Mutations in a nanobody designed against an Mrr-like N-terminal domain protein

The target was the restriction system protein Mrr-like N-terminal domain-containing protein from a Poribacteria bacterium.

Target sequence: MSITGKKELEKPILEILADGKEWERMALVVELASRLSLTDAELSEGLGGRHAETISKSKLYRYANRAMEDLQVDGFIENPEHGIWRIKT

Starting nanobody, numbered sequentially along the chain: QVQLVESGGGLVQPGGSLRLSCAASRSISDFLIVGWYRQAPGKERESVASHKLFRSAEYADSVKGRFTISRDNAKNTVYLQMNSLKPEDTAVYYCTTTLSVRDPRSWGQGTQVTVSS

In silico complex, binder last:
């Protein structure tokens, strides 16, 4: 599955966080990659057609961060501690 | 595009109950937010109930404890159960949905609820 933008990540992120537990950012992104069945090649896709040497440079990571920020602003999820995310109660 | 069609409105006595339905043109499991708004004559449209996916439902103070929003994925329908209706609840009720937090809301055409003796 090739990621085309942040909007398609909104529901999968919420599904991961639906258990109500706290998730560390990178653990959440790794779980997201697993649930989306991303190949190594897809995980190596960076923004602007660049190669991503690490997950933090990948389209997945960048779009997931943007989706999480939007979800937080709209009251779906919260960031109780730096780098920790959960469904908002 | 999502098309929404409300039904279940009508005339009811104070203290009565009504159940509004909102049928959607696509699976309601795709909606991040579903909600109900109402607009009385001469007033601005106001939020009545909303449900963000996987969160508790939220209600306007004036209806809290009397109204319940719910989803039935199998029937592809969003509901508003309205109990202990008051004349102040008289309004056109609109169903709304959002597929993405950055997309404009989709709205139905509305259904009239009239609470009168």
């Amino acid at each position: 599955m090739s990621i085309t933008g942040k909007k398609e990540l909104e529901k999968p992120i919420l599904e991961i966080l639906a258990d109500g537990k706290e998730w560390e950012r990178m653990a959440l992104v790794v779980e997201l990659a697993s649930r989306l069945s991303l190949t190594d090649a897809e995980l190596s896709e960076g923004l602007g057609g660049r190669h991503a040497e690490t997950i933090s440079k990948s389209k997945l990571y960048r779009y997931a961060n943007r989706a999480m920020e939007d979800l937080q602003v709209d009251g779906f999820i919260e960031n109780p501690e730096h780098g920790i995310w959960r469904i908002k109660t | 595009q999502v098309q929404l069609v409300e039904s279940g409105g009508g005339l009811v006595q104070p203290g009565g109950s009504l159940r509004l339905s909102c049928a959607a043109s696509r699976s309601i499991s795709d909606f991040l937010i579903v909600g109900w708004y109402r607009q009385a004559p001469g007033k601005e449209r106001e939020s009545v109930a909303s449900h963000k996916l996987f969160r508790s439902a939220e209600y306007a103070d004036s209806v809290k404890g009397r109204f319940t929003i719910s989803r039935d994925n199998a029937k592809n329908t969003v509901y508003l159960q309205m109990n202990s209706l008051k004349p102040e609840d008289t309004a056109v009720y609109y169903c709304t949905t959002t597929l993405s937090v950055r997309d404009p809301r989709s709205w139905g055409q509305g259904t009239q609820v009239t609470v009168s003796s």

All structures and effects on binding were computed rather than measured, and may be mistaken.

Step 1. S100N, in CDR3, was predicted to improve binding. Ser100 had rested against target Lys7 and hydrogen-bonded to target Glu10, both helical residues. Asn100 did the same and added a hydrogen bond to the Lys7 backbone, probably helped by the longer reach of its amide. Binder Val101 also gained contact with Lys7 and Glu10, binder Leu32 met target Leu14, and binder Arg102 no longer lay near the like-charged target Lys6. This variant became the current lead.

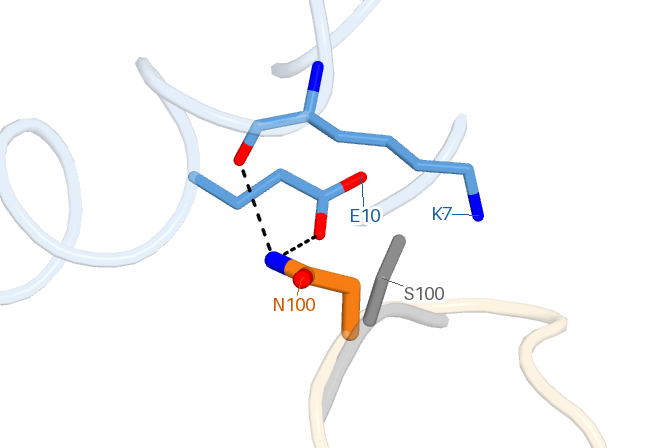
S100N beside target Lys7 and Glu10, with the old side chain in gray, the new one in orange and target residues in blue. In every panel, a dashed line is a polar contact in that particular model; only those that persist from model to model count as bonds in the text.

Step 2. R55H+V101L was also predicted to improve binding, and both mutations were carried forward. In CDR3, Leu101 lay against the same target residues as valine had: Glu10, Asp70, Leu71, Asp74 and Phe76. In CDR2, His55 kept arginine's hydrogen bond to the target backbone at Lys88 and traded those at Gly75 and Thr89 for one at Phe76. The longer leucine may have filled its site better, but neither mutation was tested alone.

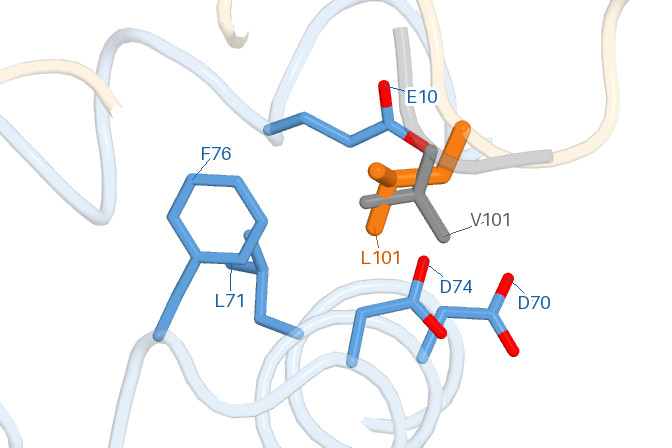
V101L among target Glu10, Asp70, Leu71, Asp74 and Phe76.

Step 3. The CDR3 charge reversal R102E was predicted to impair binding severely. Arg102 had formed salt bridges with Asp70 and Asp74 on a target helix, whereas the glutamate variant could not be placed reliably on the target. The likely cause was that a carboxylate facing these aspartates turned attraction into repulsion.

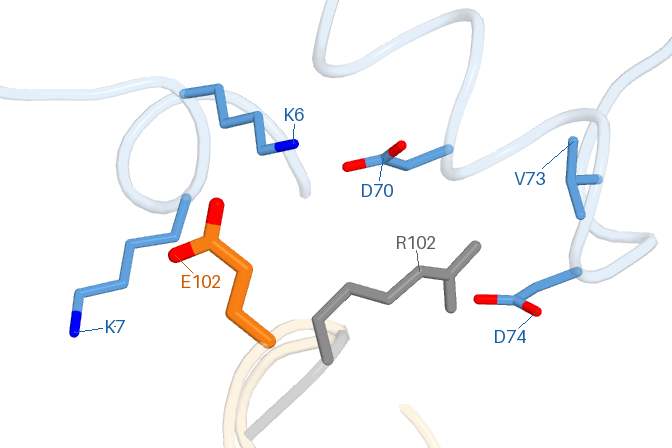
R102E with target Lys6, Lys7, Asp70, Val73 and Asp74.

Step 4. L32G+L101I was predicted to impair binding greatly. Leu32 in CDR1 had lain across target Glu10, Lys11 and Phe76, sharing Glu10 and Phe76 with binder Leu101. No dependable model of the new complex emerged. Glycine removed a nonpolar side chain and isoleucine moved a branch closer to the backbone, so either could have disturbed this shared patch.

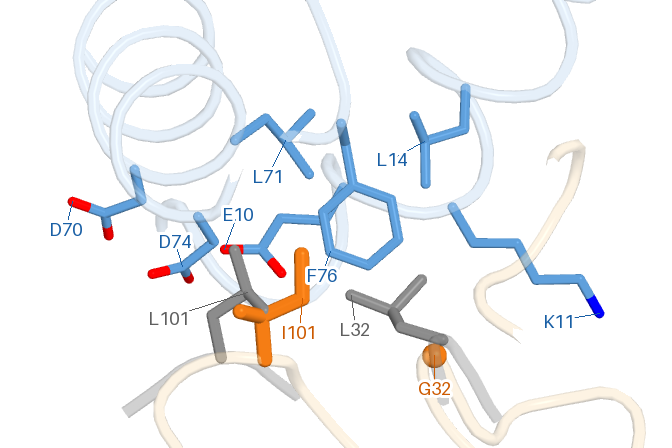
L32G+L101I with target residues including Glu10, Lys11, Leu71 and Phe76.

Step 5. For L32R+L101I, the prediction was again a large impairment of binding. The binding orientation was uncertain, so the new contacts could not be read. Arginine might have been a poor substitute for binder Leu32 beside the positive Lys11 and aromatic Phe76 of the target, but its effect could not be separated from that of L101I.

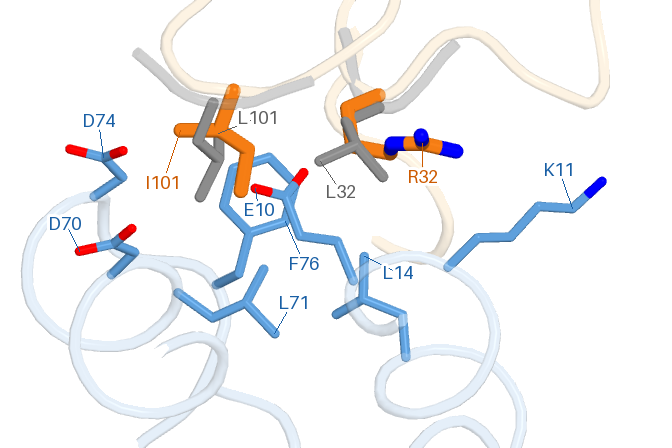
L32R+L101I with target residues including Glu10, Lys11, Asp74 and Phe76.

Step 6. K52T+F54T, both in CDR2, was predicted to impair binding sharply. In the current lead, Lys52 leaned on target Phe76, and Phe54 covered Leu14, Glu15 and Ala18 along a target helix. The variant had no well-defined bound position. Threonine was plausibly too short to replace either the lysine chain or the broad phenyl ring.

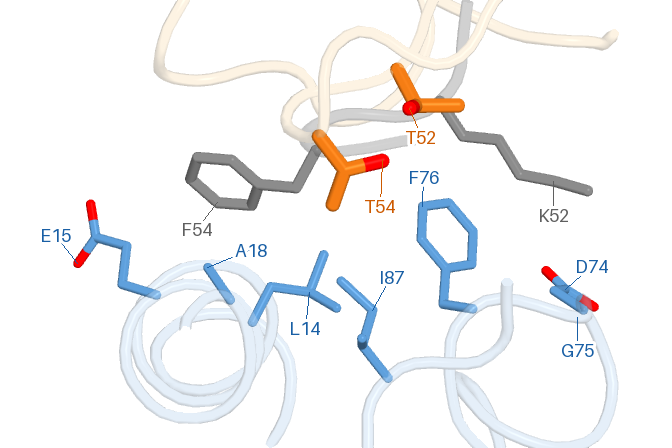
K52T+F54T laid onto the earlier design's pose, near target Leu14, Glu15, Ala18 and Phe76.

Step 7. Predicted binding was much impaired by D30Y+N100H. Asp30 in CDR1 had formed a salt bridge with target Lys11, which Tyr30 only grazed. Binder His100 still touched target Lys7 and hydrogen-bonded to Glu10, but lacked asparagine's bond to the Lys7 backbone. Each mutation thus removed a polar interaction, and their shares of the loss were unresolved.

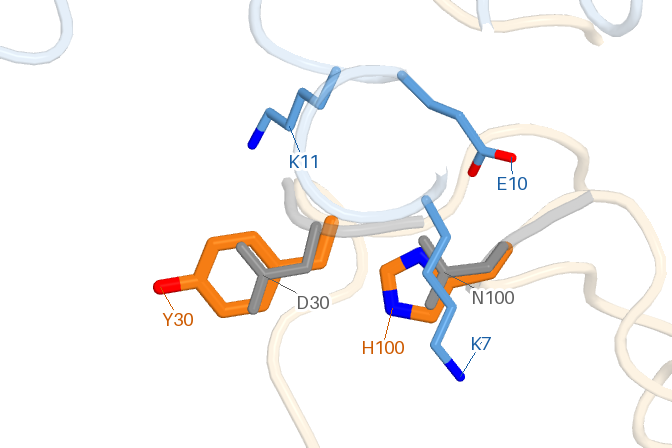
D30Y+N100H with target Lys7, Glu10 and Lys11.

Step 8. H55L+N100Y was predicted to improve binding and became the current lead. Leu55 kept contact with target Ile87 but gave up histidine's interactions with Phe76 and Lys88. Tyr100 lay against target Lys7 without asparagine's hydrogen bonds. Elsewhere, binder Lys52 regained a contact with target Gly75 lost in step 2, and binder Leu53 met target Lys11. Nonpolar packing may have outweighed the lost hydrogen bonds, which often contribute little where water competes for them, although the gain could not be assigned to either mutation.

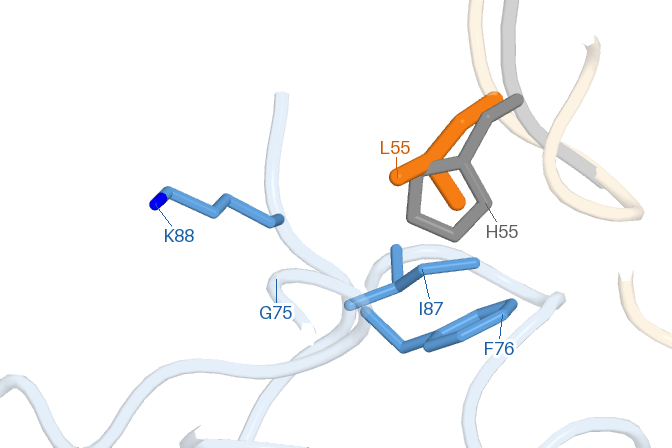
H55L beside target Gly75, Phe76, Ile87 and Lys88.

Step 9. A57P was predicted to leave binding essentially unchanged and was not kept. Neither alanine nor proline at this CDR2 position made lasting contact with the target, and the loop apparently accommodated the more rigid residue.

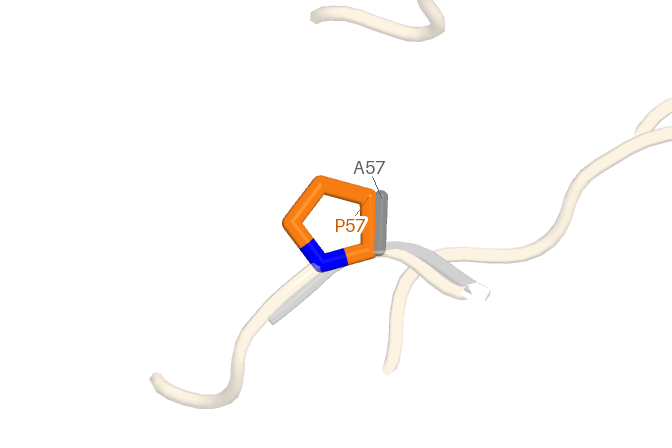
A57P, with no target residue close enough to be drawn.

Step 10. L101F alone was predicted to impair binding severely. Leu101 had nestled among target Glu10, Asp70, Leu71, Asp74 and Phe76, with its backbone hydrogen-bonded to Glu10. With phenylalanine, the complex could no longer be modelled with confidence. Since both residues are hydrophobic, the result suggested that the site had too little room for a rigid ring.

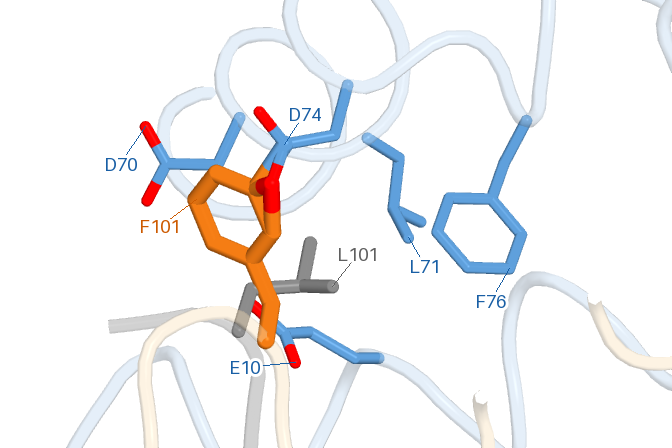
L101F among target Glu10, Asp70, Leu71, Asp74 and Phe76.

Step 11. The CDR3 pair L99F+L101I was predicted to impair binding greatly. Phe99, like the leucine before it, only brushed target Glu10. Ile101 kept the contacts of Leu101, and binder Tyr100 gained contact with Glu10. The contacts therefore did not explain the loss, although L101I had also been present in steps 4 and 5.

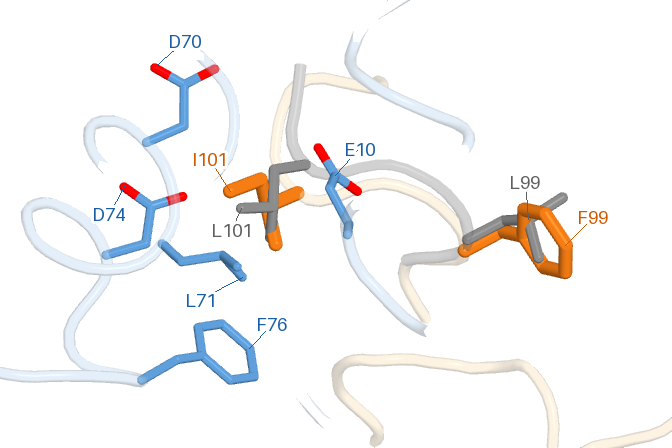
L99F+L101I with target Glu10, Asp70, Leu71, Asp74 and Phe76.

Step 12. I33Y+L55E strongly impaired predicted binding. Ile33 in CDR1 had pressed against target Phe76, whereas Tyr33 made no persistent contact. Glu55 touched target Phe76 as well as Ile87, and binder Leu53 parted from target Lys11. Losing the isoleucine packing, placing a charge against nonpolar loop residues, or both could have been responsible.

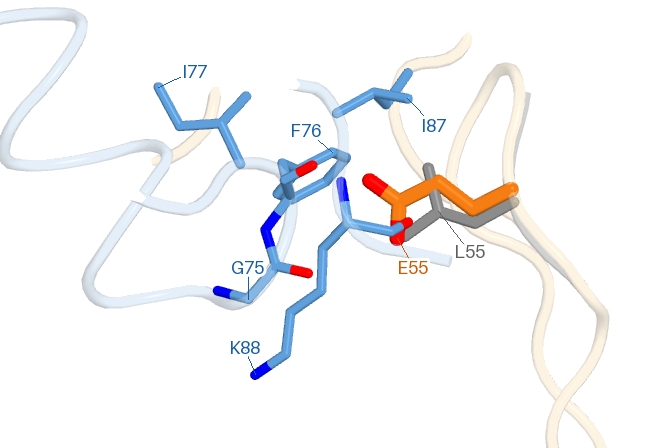
L55E near target Gly75, Phe76, Ile77, Ile87 and Lys88.

Step 13. With Y100F, predicted binding stayed about the same, and the current lead retained tyrosine. Either ring lay against target Lys7. The tyrosine hydroxyl thus appeared dispensable, consistent with a contact made mainly by the aromatic ring.

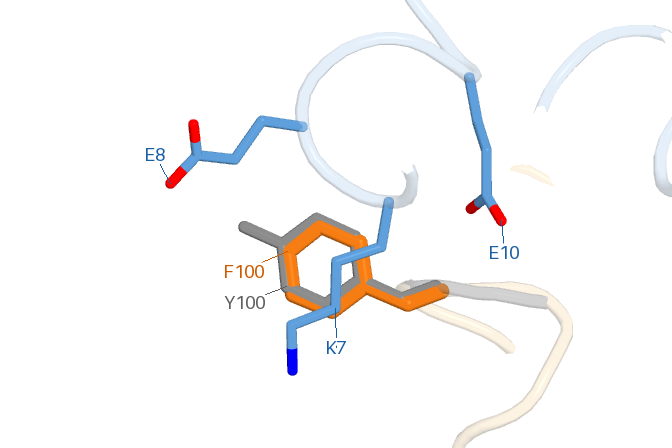
Y100F beside target Lys7, Glu8 and Glu10.

Step 14. L55F+Y100S was predicted to impair binding by a wide margin. Phe55 reached target Phe76 and Lys88 in addition to Ile87, while Ser100 stayed against target Lys7 and restored the hydrogen bond to Glu10. Binder Lys52 exchanged its contact with target Gly75 for a hydrogen bond to the Asp74 backbone. These mostly added contacts did not account for the outcome. Serine had also been less favorable than asparagine in step 1, but a cost from Phe55 remained possible.

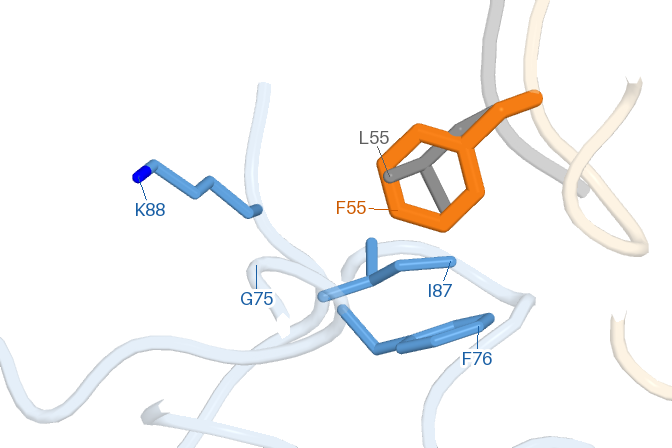
L55F beside target Gly75, Phe76, Ile87 and Lys88.

Step 15. A large impairment of binding was predicted for F54L+R102M. Leu54 still touched target Leu14, Ala18 and Ile87 but, unlike phenylalanine, missed Glu15. Met102 lay against target Lys6, Lys7 and Asp70, yet could not replace arginine's salt bridges to Asp70 and Asp74. This agreed with the preference for positive charge inferred in step 3, although reduced coverage at position 54 may also have contributed.

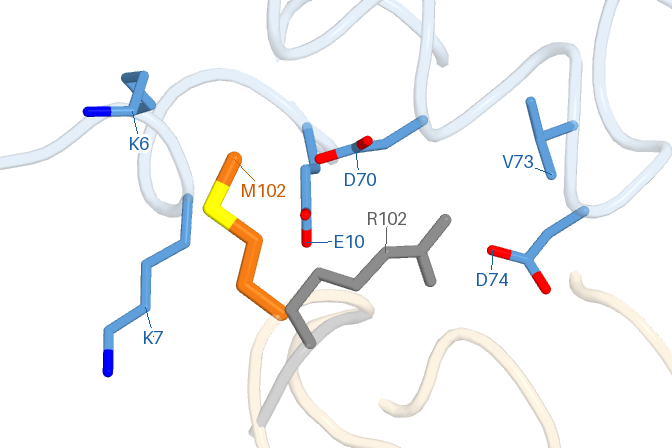
R102M with target residues including Lys6, Lys7, Asp70 and Asp74.

Step 16. L32M was predicted to have little effect on binding and was not adopted. Methionine reproduced leucine's contacts with target Glu10, Lys11 and Phe76, suggesting that this CDR1 position could accept another nonpolar chain of similar size.

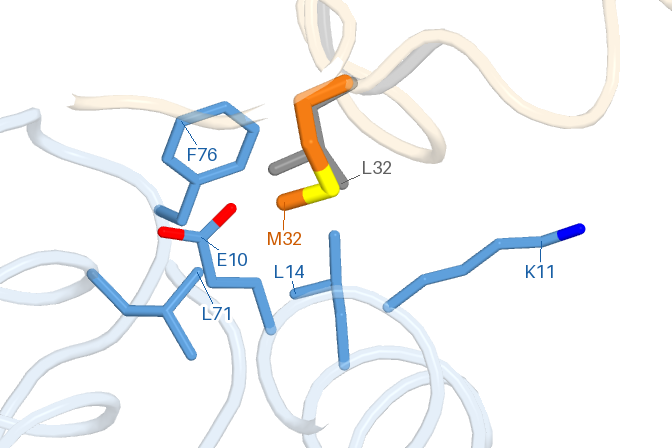
L32M among target Glu10, Lys11, Leu14, Leu71 and Phe76.

Step 17. D103W, in CDR3, made no appreciable difference to predicted binding, and aspartate was retained. The salt bridge from Asp103 to target Lys7 gave way to tryptophan packing against the same lysine. Either the bridge contributed little or the new contact compensated for it.

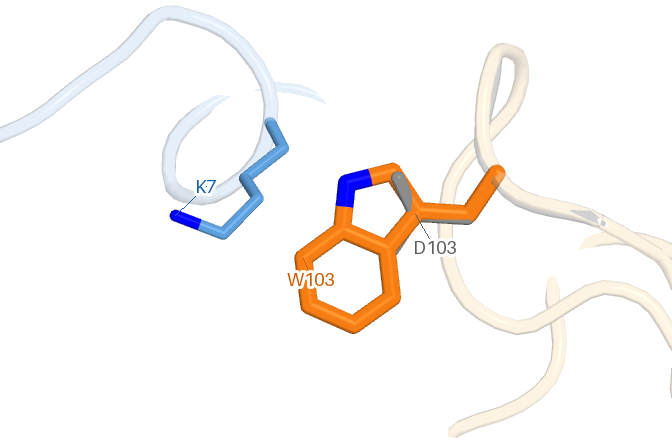
D103W beside target Lys7.

Step 18. D30W was predicted to impair binding. Asp30 had paired with the charge of target Lys11, whereas Trp30 made only glancing contact. Unlike in step 17, no substantial packing replaced the salt bridge, which probably explained the different outcome. This single mutation also suggested that D30Y had contributed to the larger loss in step 7.

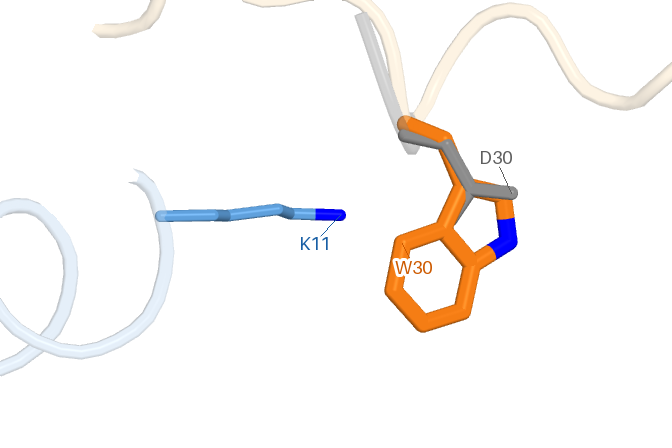
D30W beside target Lys11.

Step 19. F54I+L101I was predicted to impair binding severely. Ile54 lost phenylalanine's contact with target Glu15, and binder Ser29 and Leu53 lost their interactions with target Lys11. Ile101 again preserved the contacts of leucine. Every variant containing L101I had fared far worse, hinting that branching near the backbone was unfavorable there, but a second mutation had always accompanied it.

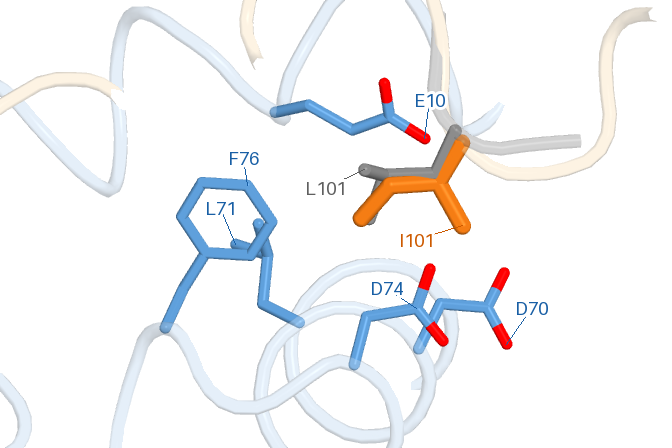
L101I among target Glu10, Asp70, Leu71, Asp74 and Phe76.

The best design overall came from step 8 and differed from the starting nanobody by R55L+S100Y+V101L. It was predicted to bind far better than the start, and its interface was modelled with confidence.

Final sequence: QVQLVESGGGLVQPGGSLRLSCAASRSISDFLIVGWYRQAPGKERESVASHKLFLSAEYADSVKGRFTISRDNAKNTVYLQMNSLKPEDTAVYYCTTTLYLRDPRSWGQGTQVTVSS

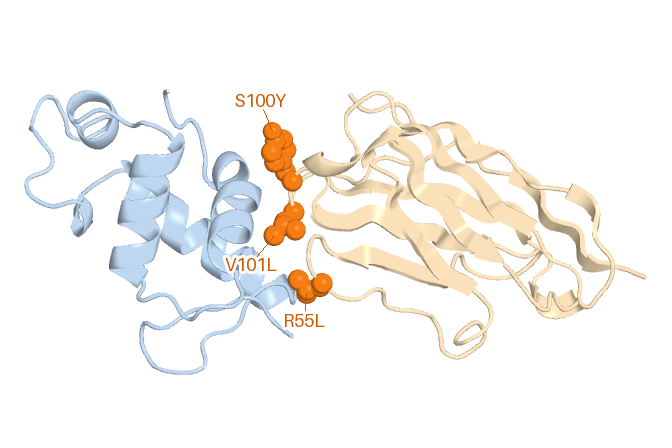
The whole final complex, with the target in pale blue, the binder in pale orange and the side chains that differ from the start as orange spheres.

Taken together, the predictions favored nonpolar packing around target Phe76 and the nearby helices, supported by complementary charges. Single mutations gave the clearest support for three binder residues: Leu101 in the site lined by target Leu71 and Phe76, positive Arg102 opposite target Asp70 and Asp74, and negative Asp30 opposite target Lys11.

Evidence for the other positions came largely from paired mutations and was less certain. The predictions favored leucine or methionine at binder position 32, Ile33 and Lys52 against target Phe76, and the ring of Phe54 across target Leu14, Glu15 and Ala18. They also favored binder Leu55 against target Ile87, together with tyrosine or phenylalanine at position 100 against target Lys7. Binder position 57 tolerated proline, and position 103 tolerated tryptophan.

The binder changes most clearly disfavored were phenylalanine at 101, a negative charge at 102 and a bulky aromatic residue at 30. Variants with isoleucine at 101, glycine or arginine at 32, or a smaller residue at 54 were also predicted to bind much less well, although none of these changes was isolated. Additional contacts or hydrogen bonds did not reliably improve predicted binding, which appeared to depend more on matching side-chain shape and charge to each site.